# A nanobody against an Acetobacteraceae response regulator

A helical phenylalanine marks this site on the target, a response regulator from Acetobacteraceae; the sequence may represent just one domain. Nearby lie a leucine-bearing loop, a strand, a loop glutamate and a second helix.

Target: MLNGKRILVVEDEFVVSMMLEDVLTDAGAMVLGPAVSVRDALGLLDVAMLDGGVSAAVLDLRLGRENGIVVADALRKCGVPYVFTTGLGEFAELEQHEDAPVLAKPYSLRGLMQTLEKLLLDGNRFVMSPDDARQTKVPETH

Starting nanobody: QVQLQESGGGLVQAGGSLRLSCAASGSDSIIDMMGWYRQAPGKQREFVAISKDDETDYAGSVKGRFTISRDNAKNTVYLQMNSLEPEDTAVYYCNVWEGGFRYWGQGTQVTVSA

Predicted complex (target, then binder):
Amino acid sequence: MLNGKRILVVEDEFVVSMMLEDVLTDAGAMVLGPAVSVRDALGLLDVAMLDGGVSAAVLDLRLGRENGIVVADALRKCGVPYVFTTGLGEFAELEQHEDAPVLAKPYSLRGLMQTLEKLLLDGNRFVMSPDDARQTKVPETH
Amino acid sequence: QVQLQESGGGLVQAGGSLRLSCAASGSDSIIDMMGWYRQAPGKQREFVAISKDDETDYAGSVKGRFTISRDNAKNTVYLQMNSLEPEDTAVYYCNVWEGGFRYWGQGTQVTVSA
Repeated sequence: MLNGKRILVVEDEFVVSMMLEDVLTDAGAMVLGPAVSVRDALGLLDVAMLDGGVSAAVLDLRLGRENGIVVADALRKCGVPYVFTTGLGEFAELEQHEDAPVLAKPYSLRGLMQTLEKLLLDGNRFVMSPDDARQTKVPETH
Repeated sequence: QVQLQESGGGLVQAGGSLRLSCAASGSDSIIDMMGWYRQAPGKQREFVAISKDDETDYAGSVKGRFTISRDNAKNTVYLQMNSLEPEDTAVYYCNVWEGGFRYWGQGTQVTVSA
């Protein structure tokens, strides 16, 4: 359950973004976005961090021709935990974000919800400041 | 908690072959992705190969020489390394993803002599 959580969704495919919004809203979350581009995502993040914060983000690594890594960098700087959704051909791009959870497409919405719930429970352990990120071991599991 | 057991590393001459194995245990859920990373002395860890179902992908530096495969009944991933070069010398790490979260093996040393 995600009651009271503010979830940034960064996804440029319309059908996927609508399905994410529906499932997250049904779970009690407030959906920020969906953002369809890096520019949209960074703008929403800036505004939300001044007004209510962001609990976690769901981030598609490929946004049309853009790379979502820039958004992941910003999320990490803000202390916002995130989960990537990505295709297999994009895994080399995740080197600087090795500690973030990843769901490879095609993923189930149930799997995404479970990942988000675990991420929010232990969020501080999965997303660290840039100074600490490379020394963090695999996060504790319940 | 997922536990990873790597094997198959060792010393080999350039042009030779090795096969790495990594068995995952301690998971009651499906292991989604399995893969390999490596870290050469003094360098950052780098992606080598990844497998999900029947799809695979490789780093450009190993494509055509390395083949990833898996045995889902045993939760085991393999890396067949052919035409080895001294530049392939590294500690090779197994990865698995369960529930979106990545787990790392302890690593196995591969040394390729000229």

Every structure and every statement about binding here comes from computation rather than experiment. Residues are numbered sequentially along each chain, without an antibody numbering scheme.

At the outset, binder M33, F47, I50 and W97 surround target F91. CDR2 covers target L88, while CDR3 runs along the strand at target V102 and reaches the helix bearing T115, K118 and L119. Binder R45, R102 and W104 meet target E98. Each design is built on the best one so far, called the incumbent, and compared with it.

## Around target F91

The first design makes the substitution W97F in CDR3, where the tryptophan rests against target F91. Predicted binding is preserved, and the incumbent stays. The phenylalanine touches target F91 and V102, and binder R102 gains a hydrogen bond to the backbone of target E98, but binder M33 loses target L88. These gains and losses may offset each other.

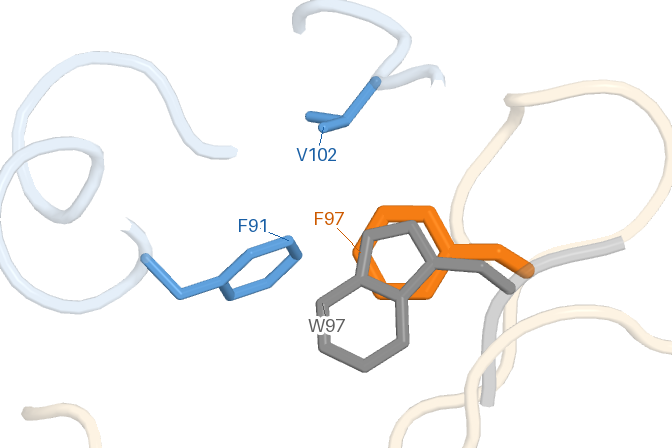
W97F beside target F91 and V102, with the old side chain gray, the new one orange and target residues blue. The close-ups each come from a single predicted structure, whose polar contacts are dashed; the text goes by what most predictions agree on, which may be fewer bonds.

M33I replaces a CDR1 methionine that spans target L88, F91, V102 and A104. The predicted effect on binding is severely detrimental, and methionine is retained. No reliable pose emerges, so there are no new contacts to read. Isoleucine is also hydrophobic, but its branch next to the backbone may fit this space poorly.

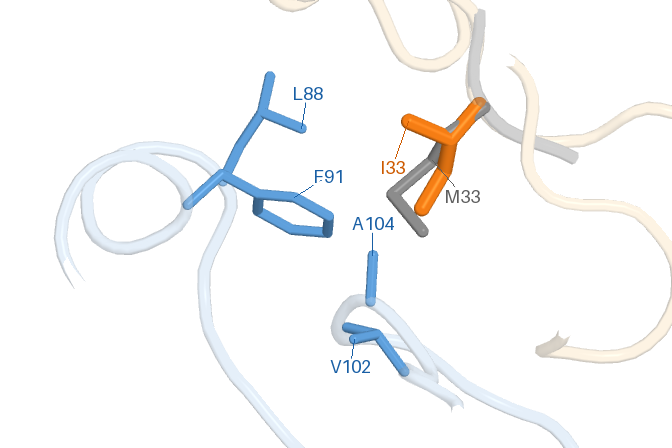
M33I with target L88, F91, V102 and A104.

## The L88 loop and the strand edge

D57S changes a CDR2 aspartate lying against target L88 and G89. Predicted affinity is higher, and this design becomes the incumbent. Serine gives up G89 but keeps L88 and hydrogen-bonds to its backbone. A small, neutral hydroxyl probably suits this loop better than a carboxylate, which is costly to strip of water beside a leucine.

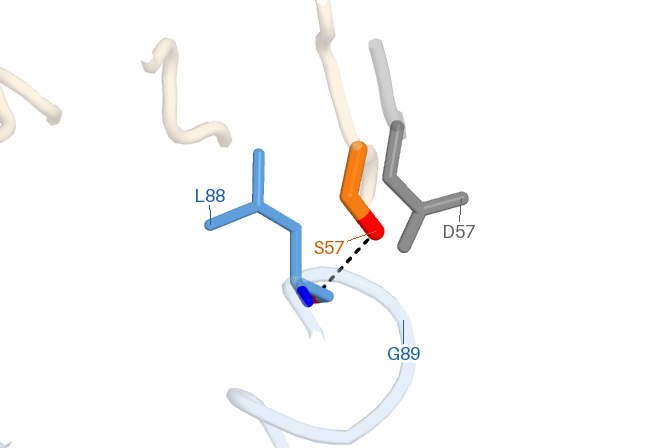
D57S with target L88 and G89.

Next door in CDR2, T56Q replaces a threonine that only grazes target L88. Modelled binding is essentially unchanged, so threonine stays. Glutamine makes the same marginal contact, suggesting that its extra length finds nothing useful.

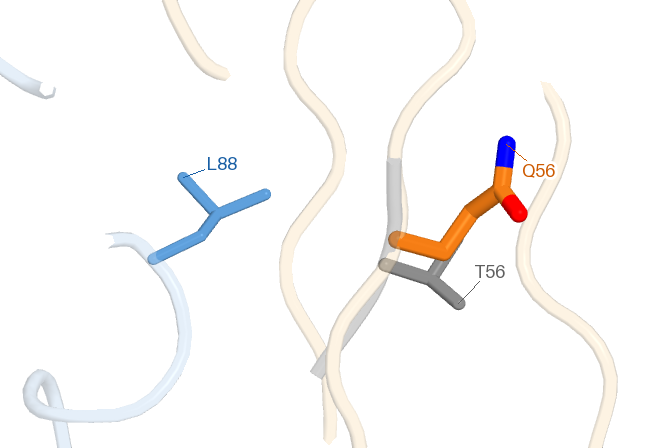
T56Q near target L88.

D32V alters a CDR1 aspartate in faint contact with target A104. The predicted effect is detrimental, and the substitution is dropped. Valine has no lasting contact with the target, and neighboring binder M33 loses target V102. The aspartate may help indirectly by shaping CDR1.

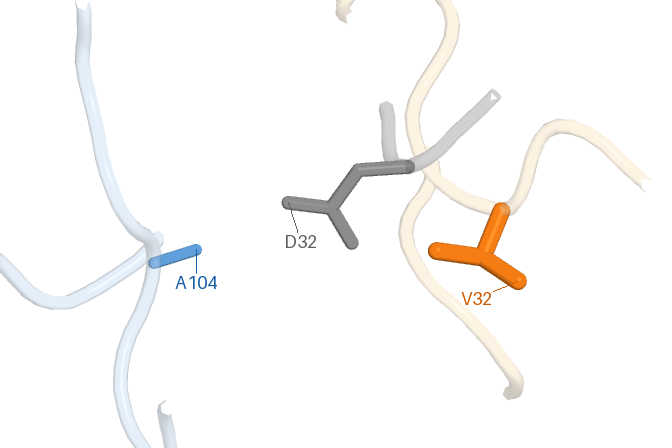
D32V near target A104.

## CDR3 along the helix and the E98 loop

The next design combines W97F with G99L. The tryptophan touches target F91, while the glycine's backbone hydrogen-bonds to target T115. Predicted affinity rises, and both substitutions enter the incumbent. Binder F97 touches target F91 and V102; binder L99 keeps the backbone bond and adds packing against target Q114. Since W97F alone was neutral on an earlier background, the leucine is the likelier source of the gain, though the two may cooperate.

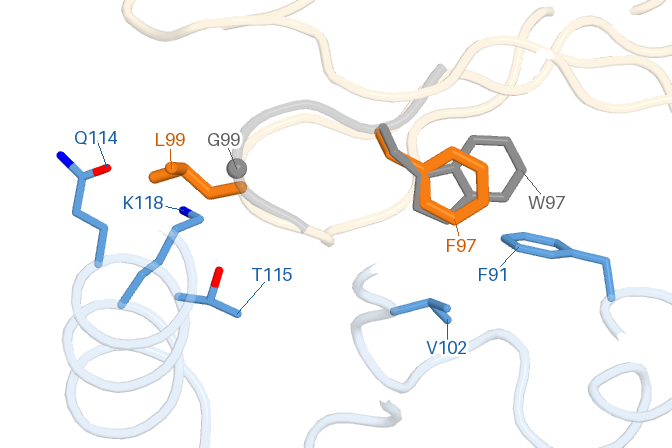
G99L and W97F with target F91, V102, Q114, T115 and K118.

L99N swaps that leucine, with its contacts to target Q114 and T115, for a polar residue of similar size. Predicted binding is diminished, and leucine stays. Asparagine retains the T115 bond but loses Q114, and a new hydrogen bond from binder Y103 to target K118 does not compensate. Nonpolar packing along the glutamine side chain appears to be what leucine adds.

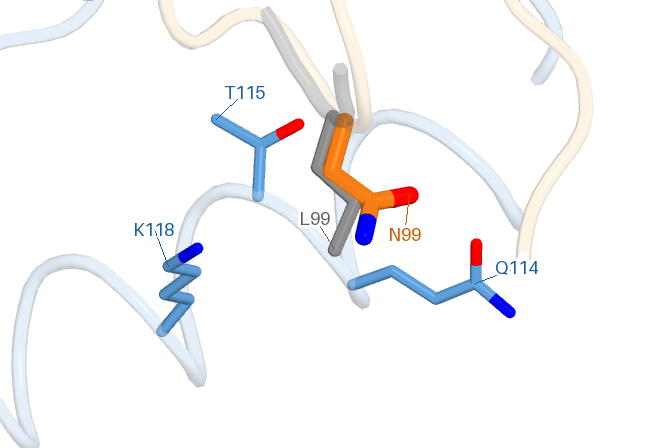
L99N with target Q114, T115 and K118.

F101Q replaces the CDR3 ring that lies against target P101, K118 and L119. The computed effect on binding is strongly detrimental, so the incumbent stands. Glutamine still reaches P101 and K118, but not L119. Proline, leucine and the lysine's hydrocarbon stem form a greasy patch that an amide probably covers poorly.

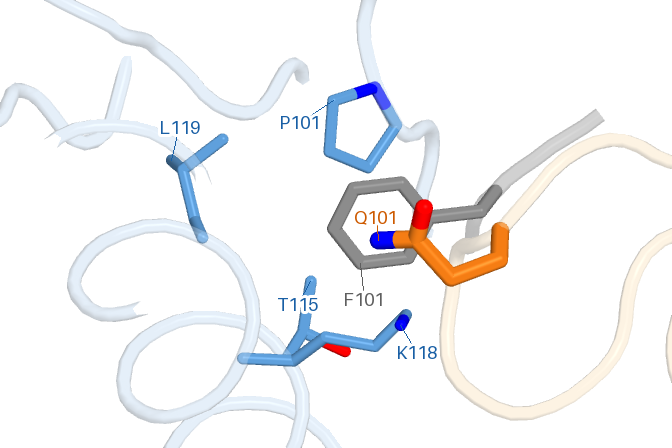
F101Q with target P101, T115, K118 and L119.

R102L changes the CDR3 arginine that leans on target E98 and hydrogen-bonds to its backbone. Predicted affinity is far lower, and arginine is kept. The variant has no dependable pose. Leucine offers neither a side-chain hydrogen-bond donor nor a positive charge for this acidic loop, which may explain the loss.

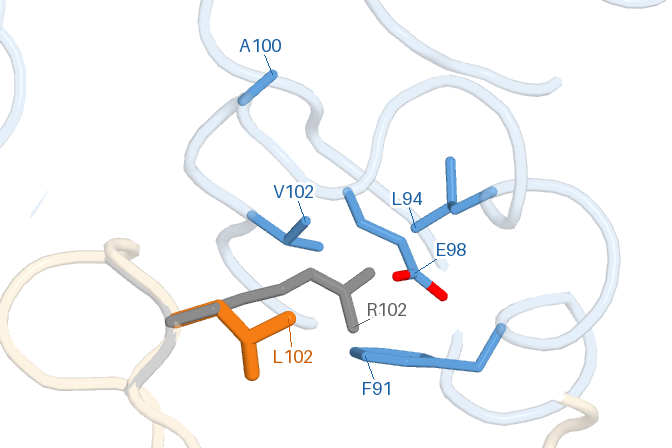
R102L laid onto the earlier design's pose, with target F91, L94, E98, A100 and V102.

## Between target F91 and A104

M33L revisits the CDR1 methionine, which now touches target F91, V102 and A104. Predicted binding is enhanced, making this the new incumbent. Leucine touches only F91 and A104, so the contacts do not explain the gain. It is less flexible than methionine and branches farther from the backbone than isoleucine, so it may fill the space with less cost in motion or crowding.

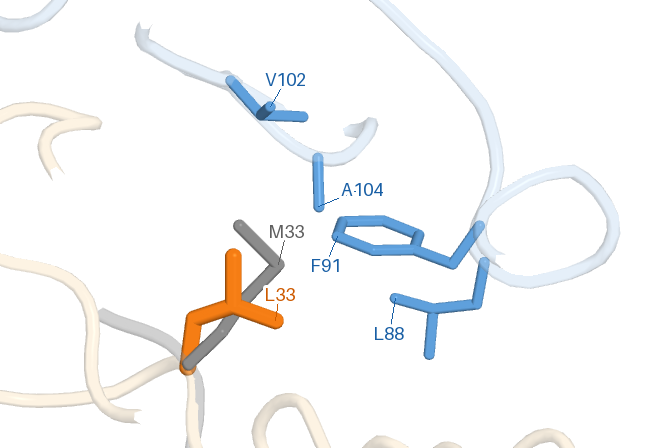
M33L with target L88, F91, V102 and A104.

## Across the CDR loops

F101Y and R102W arrive together in CDR3. The phenylalanine covers target P101, K118 and L119, and the arginine holds target E98. The predicted effect is detrimental, and neither is adopted. Tyrosine leaves the patch and hydrogen-bonds to target D122. Tryptophan leaves E98, settling against target F91, D99 and V102 and bonding to the backbone of target A100. The new contacts apparently fail to replace the old, though the loss cannot be divided between the substitutions.

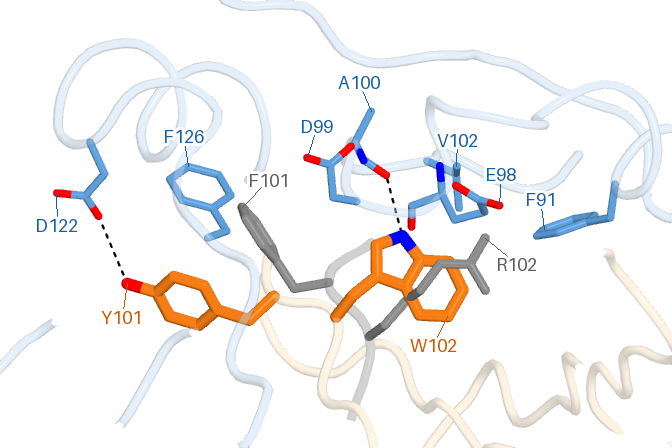
R102W and F101Y with target F91, E98, D99, A100, V102, D122 and F126.

In CDR2, K52R is paired with S57D. The lysine touches target L88, A104 and P106, while the serine bonds to the L88 backbone. Predicted affinity is lower, and the incumbent holds. Arginine hydrogen-bonds to the backbones of target A104, K105 and P106, while aspartate touches only target G89, so both positions let go of L88. Undoing the earlier serine gain could account for the decline, leaving arginine's own effect unknown.

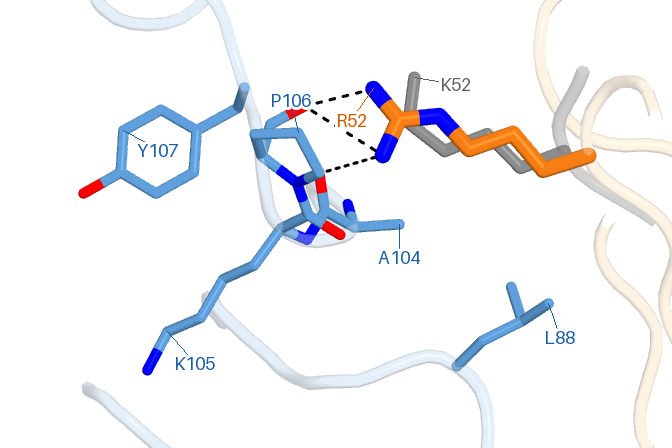
K52R with target L88, A104, K105, P106 and Y107.

I30P and L33P put two prolines into CDR1. The isoleucine has no persistent target contact, while the leucine meets target F91 and A104. Modelled binding is diminished, and both are discarded. Binder P30 stays clear of the target, P33 merely brushes F91 and A104, and S57 loses its bond to target L88. Shorter reach at 33 or a distorted backbone from either proline could be responsible.

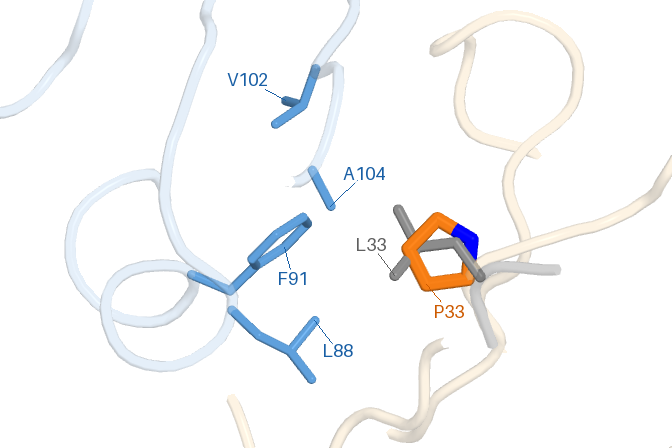
L33P with target L88, F91, V102 and A104.

D28E lengthens a CDR1 aspartate that has no regular contact with the target. The predicted effect is neutral, so aspartate remains. Glutamate is likewise out of contact, as might be expected for a conservative change away from the interface.

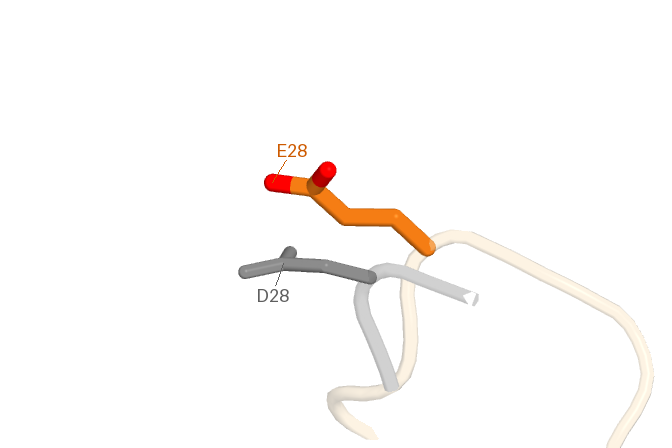
D28E, with no target residue close enough to be drawn.

L99I and F101L change two CDR3 residues: the leucine at target Q114 and T115, and the ring at target P101, K118 and L119. Predicted affinity is much lower, and the pair is rejected. Isoleucine keeps the contacts at 99, but binder L101 misses L119, the pose moves, and binder K52 loses target P106. The lost L119 contact echoes F101Q and suggests that ring size matters, although neither substitution is isolated.

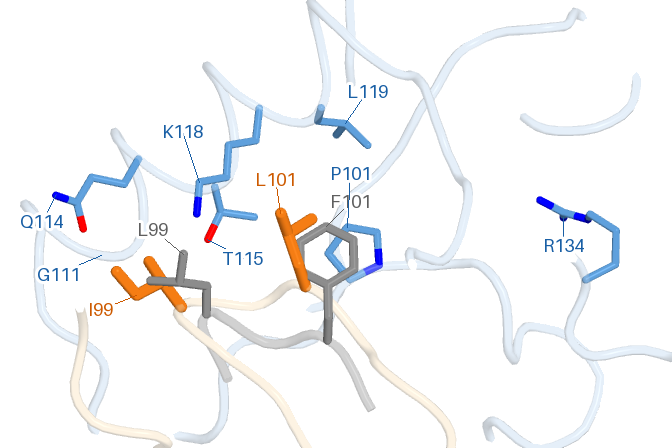
F101L and L99I with target P101, G111, Q114, T115, K118, L119 and R134.

## Target L88, F91 and the CDR3 contacts

I50F enlarges a CDR2 residue nestled against target L88 and F91. Predicted binding is greatly diminished, and isoleucine stays. The variant finds no convincing pose. A rigid ring may be too bulky for a spot already shared with two large target side chains.

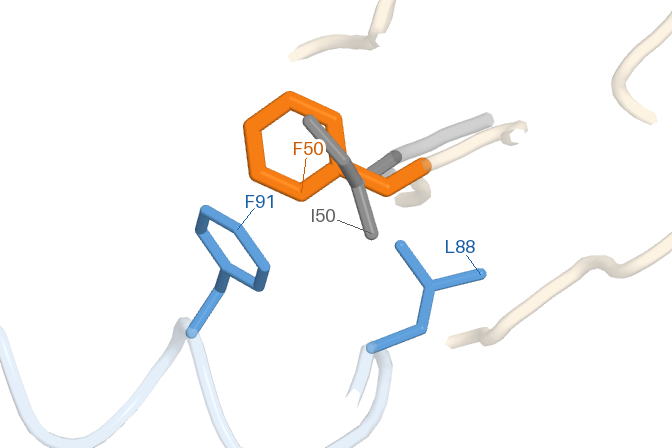
I50F with target L88 and F91.

G100T accompanies F101L in CDR3. The glycine makes a backbone-to-backbone hydrogen bond with target V102, and the phenylalanine covers target P101, K118 and L119. The predicted effect is heavily detrimental, so the incumbent is unchanged. In a shifted pose, threonine touches target P101, V102, L103 and T115 without that bond, while binder L101 hardly reaches K118. Binder R45 gains packing against target E98, but L99 loses its bond to T115. A side chain at 100 may push the loop off the strand, though the missing ring could also explain the result.

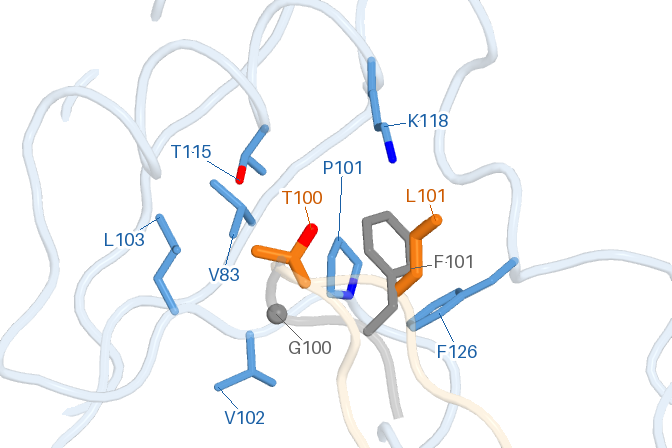
G100T and F101L with target V83, P101, V102, L103, T115, K118 and F126.

L33A and L99F shrink the CDR1 leucine at target F91 and A104 and enlarge the CDR3 leucine at target Q114 and T115. Predicted affinity is lower, and both leucines are retained. The pose changes, with alanine out of steady contact and phenylalanine keeping the Q114 packing and T115 bond. A gap at 33 is a plausible cause, but the bulkier ring may contribute.

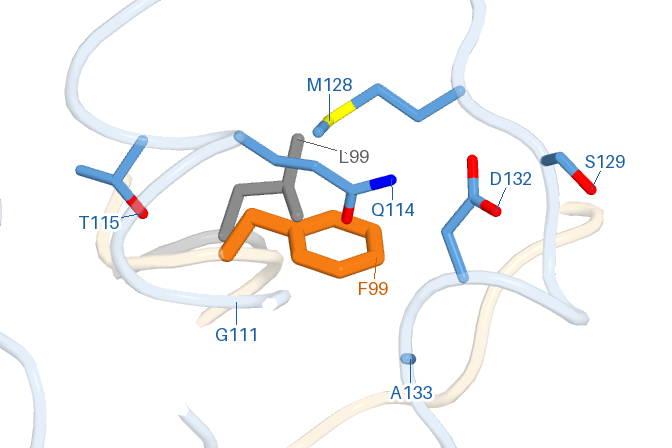
L99F, with the old binder laid onto the new pose, near target G111, Q114, T115, M128, S129, D132 and A133.

## What the target favors

The best design overall carries M33L, D57S, W97F and G99L. Its predicted binding is far better than that of the starting nanobody, and its interface is modelled with confidence.

Final nanobody: QVQLQESGGGLVQAGGSLRLSCAASGSDSIIDLMGWYRQAPGKQREFVAISKDDETSYAGSVKGRFTISRDNAKNTVYLQMNSLEPEDTAVYYCNVFELGFRYWGQGTQVTVSA

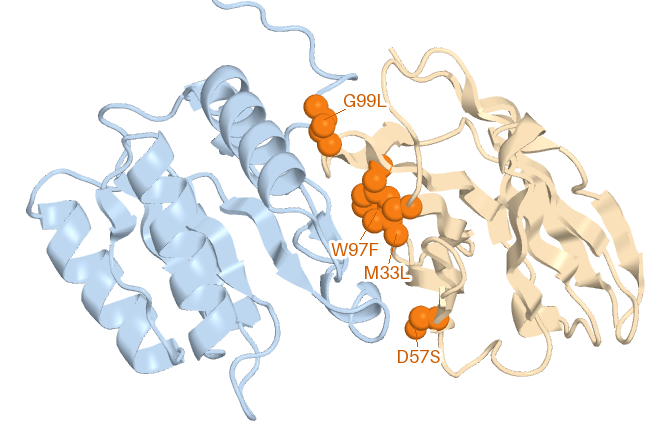
The final complex, with the target pale blue, the binder pale orange and side chains that differ from the start shown as orange spheres.

The predictions favor a closely fitted hydrophobic cluster around target F91: leucine at binder 33, isoleucine at 50 and an aromatic residue at 97. Shape appears to matter as much as hydrophobicity, since isoleucine at 33 and phenylalanine at 50 both fare very poorly. Beside target L88, they prefer a small, neutral hydrogen-bonding residue at binder 57 to aspartate.

In CDR3, the predictions favor leucine at 99 against target Q114, phenylalanine at 101 over target P101, K118 and L119, and arginine at 102 beside target E98. Glycine at 100 bonds to the target strand and is the cautious choice, although it is never changed alone. The same caution applies to binder K52. Framework F47 against target F91 and A92, the R45 salt bridge to target E98 and W104 beside it all persist but are untested.

The models argue against polar amides at binder 99 or 101, loss of the arginine at 102 and valine at 32, while the changes tried at 28 and 56 make little difference. Extra hydrogen bonds bring no predicted gain in designs that also surrender the existing packing.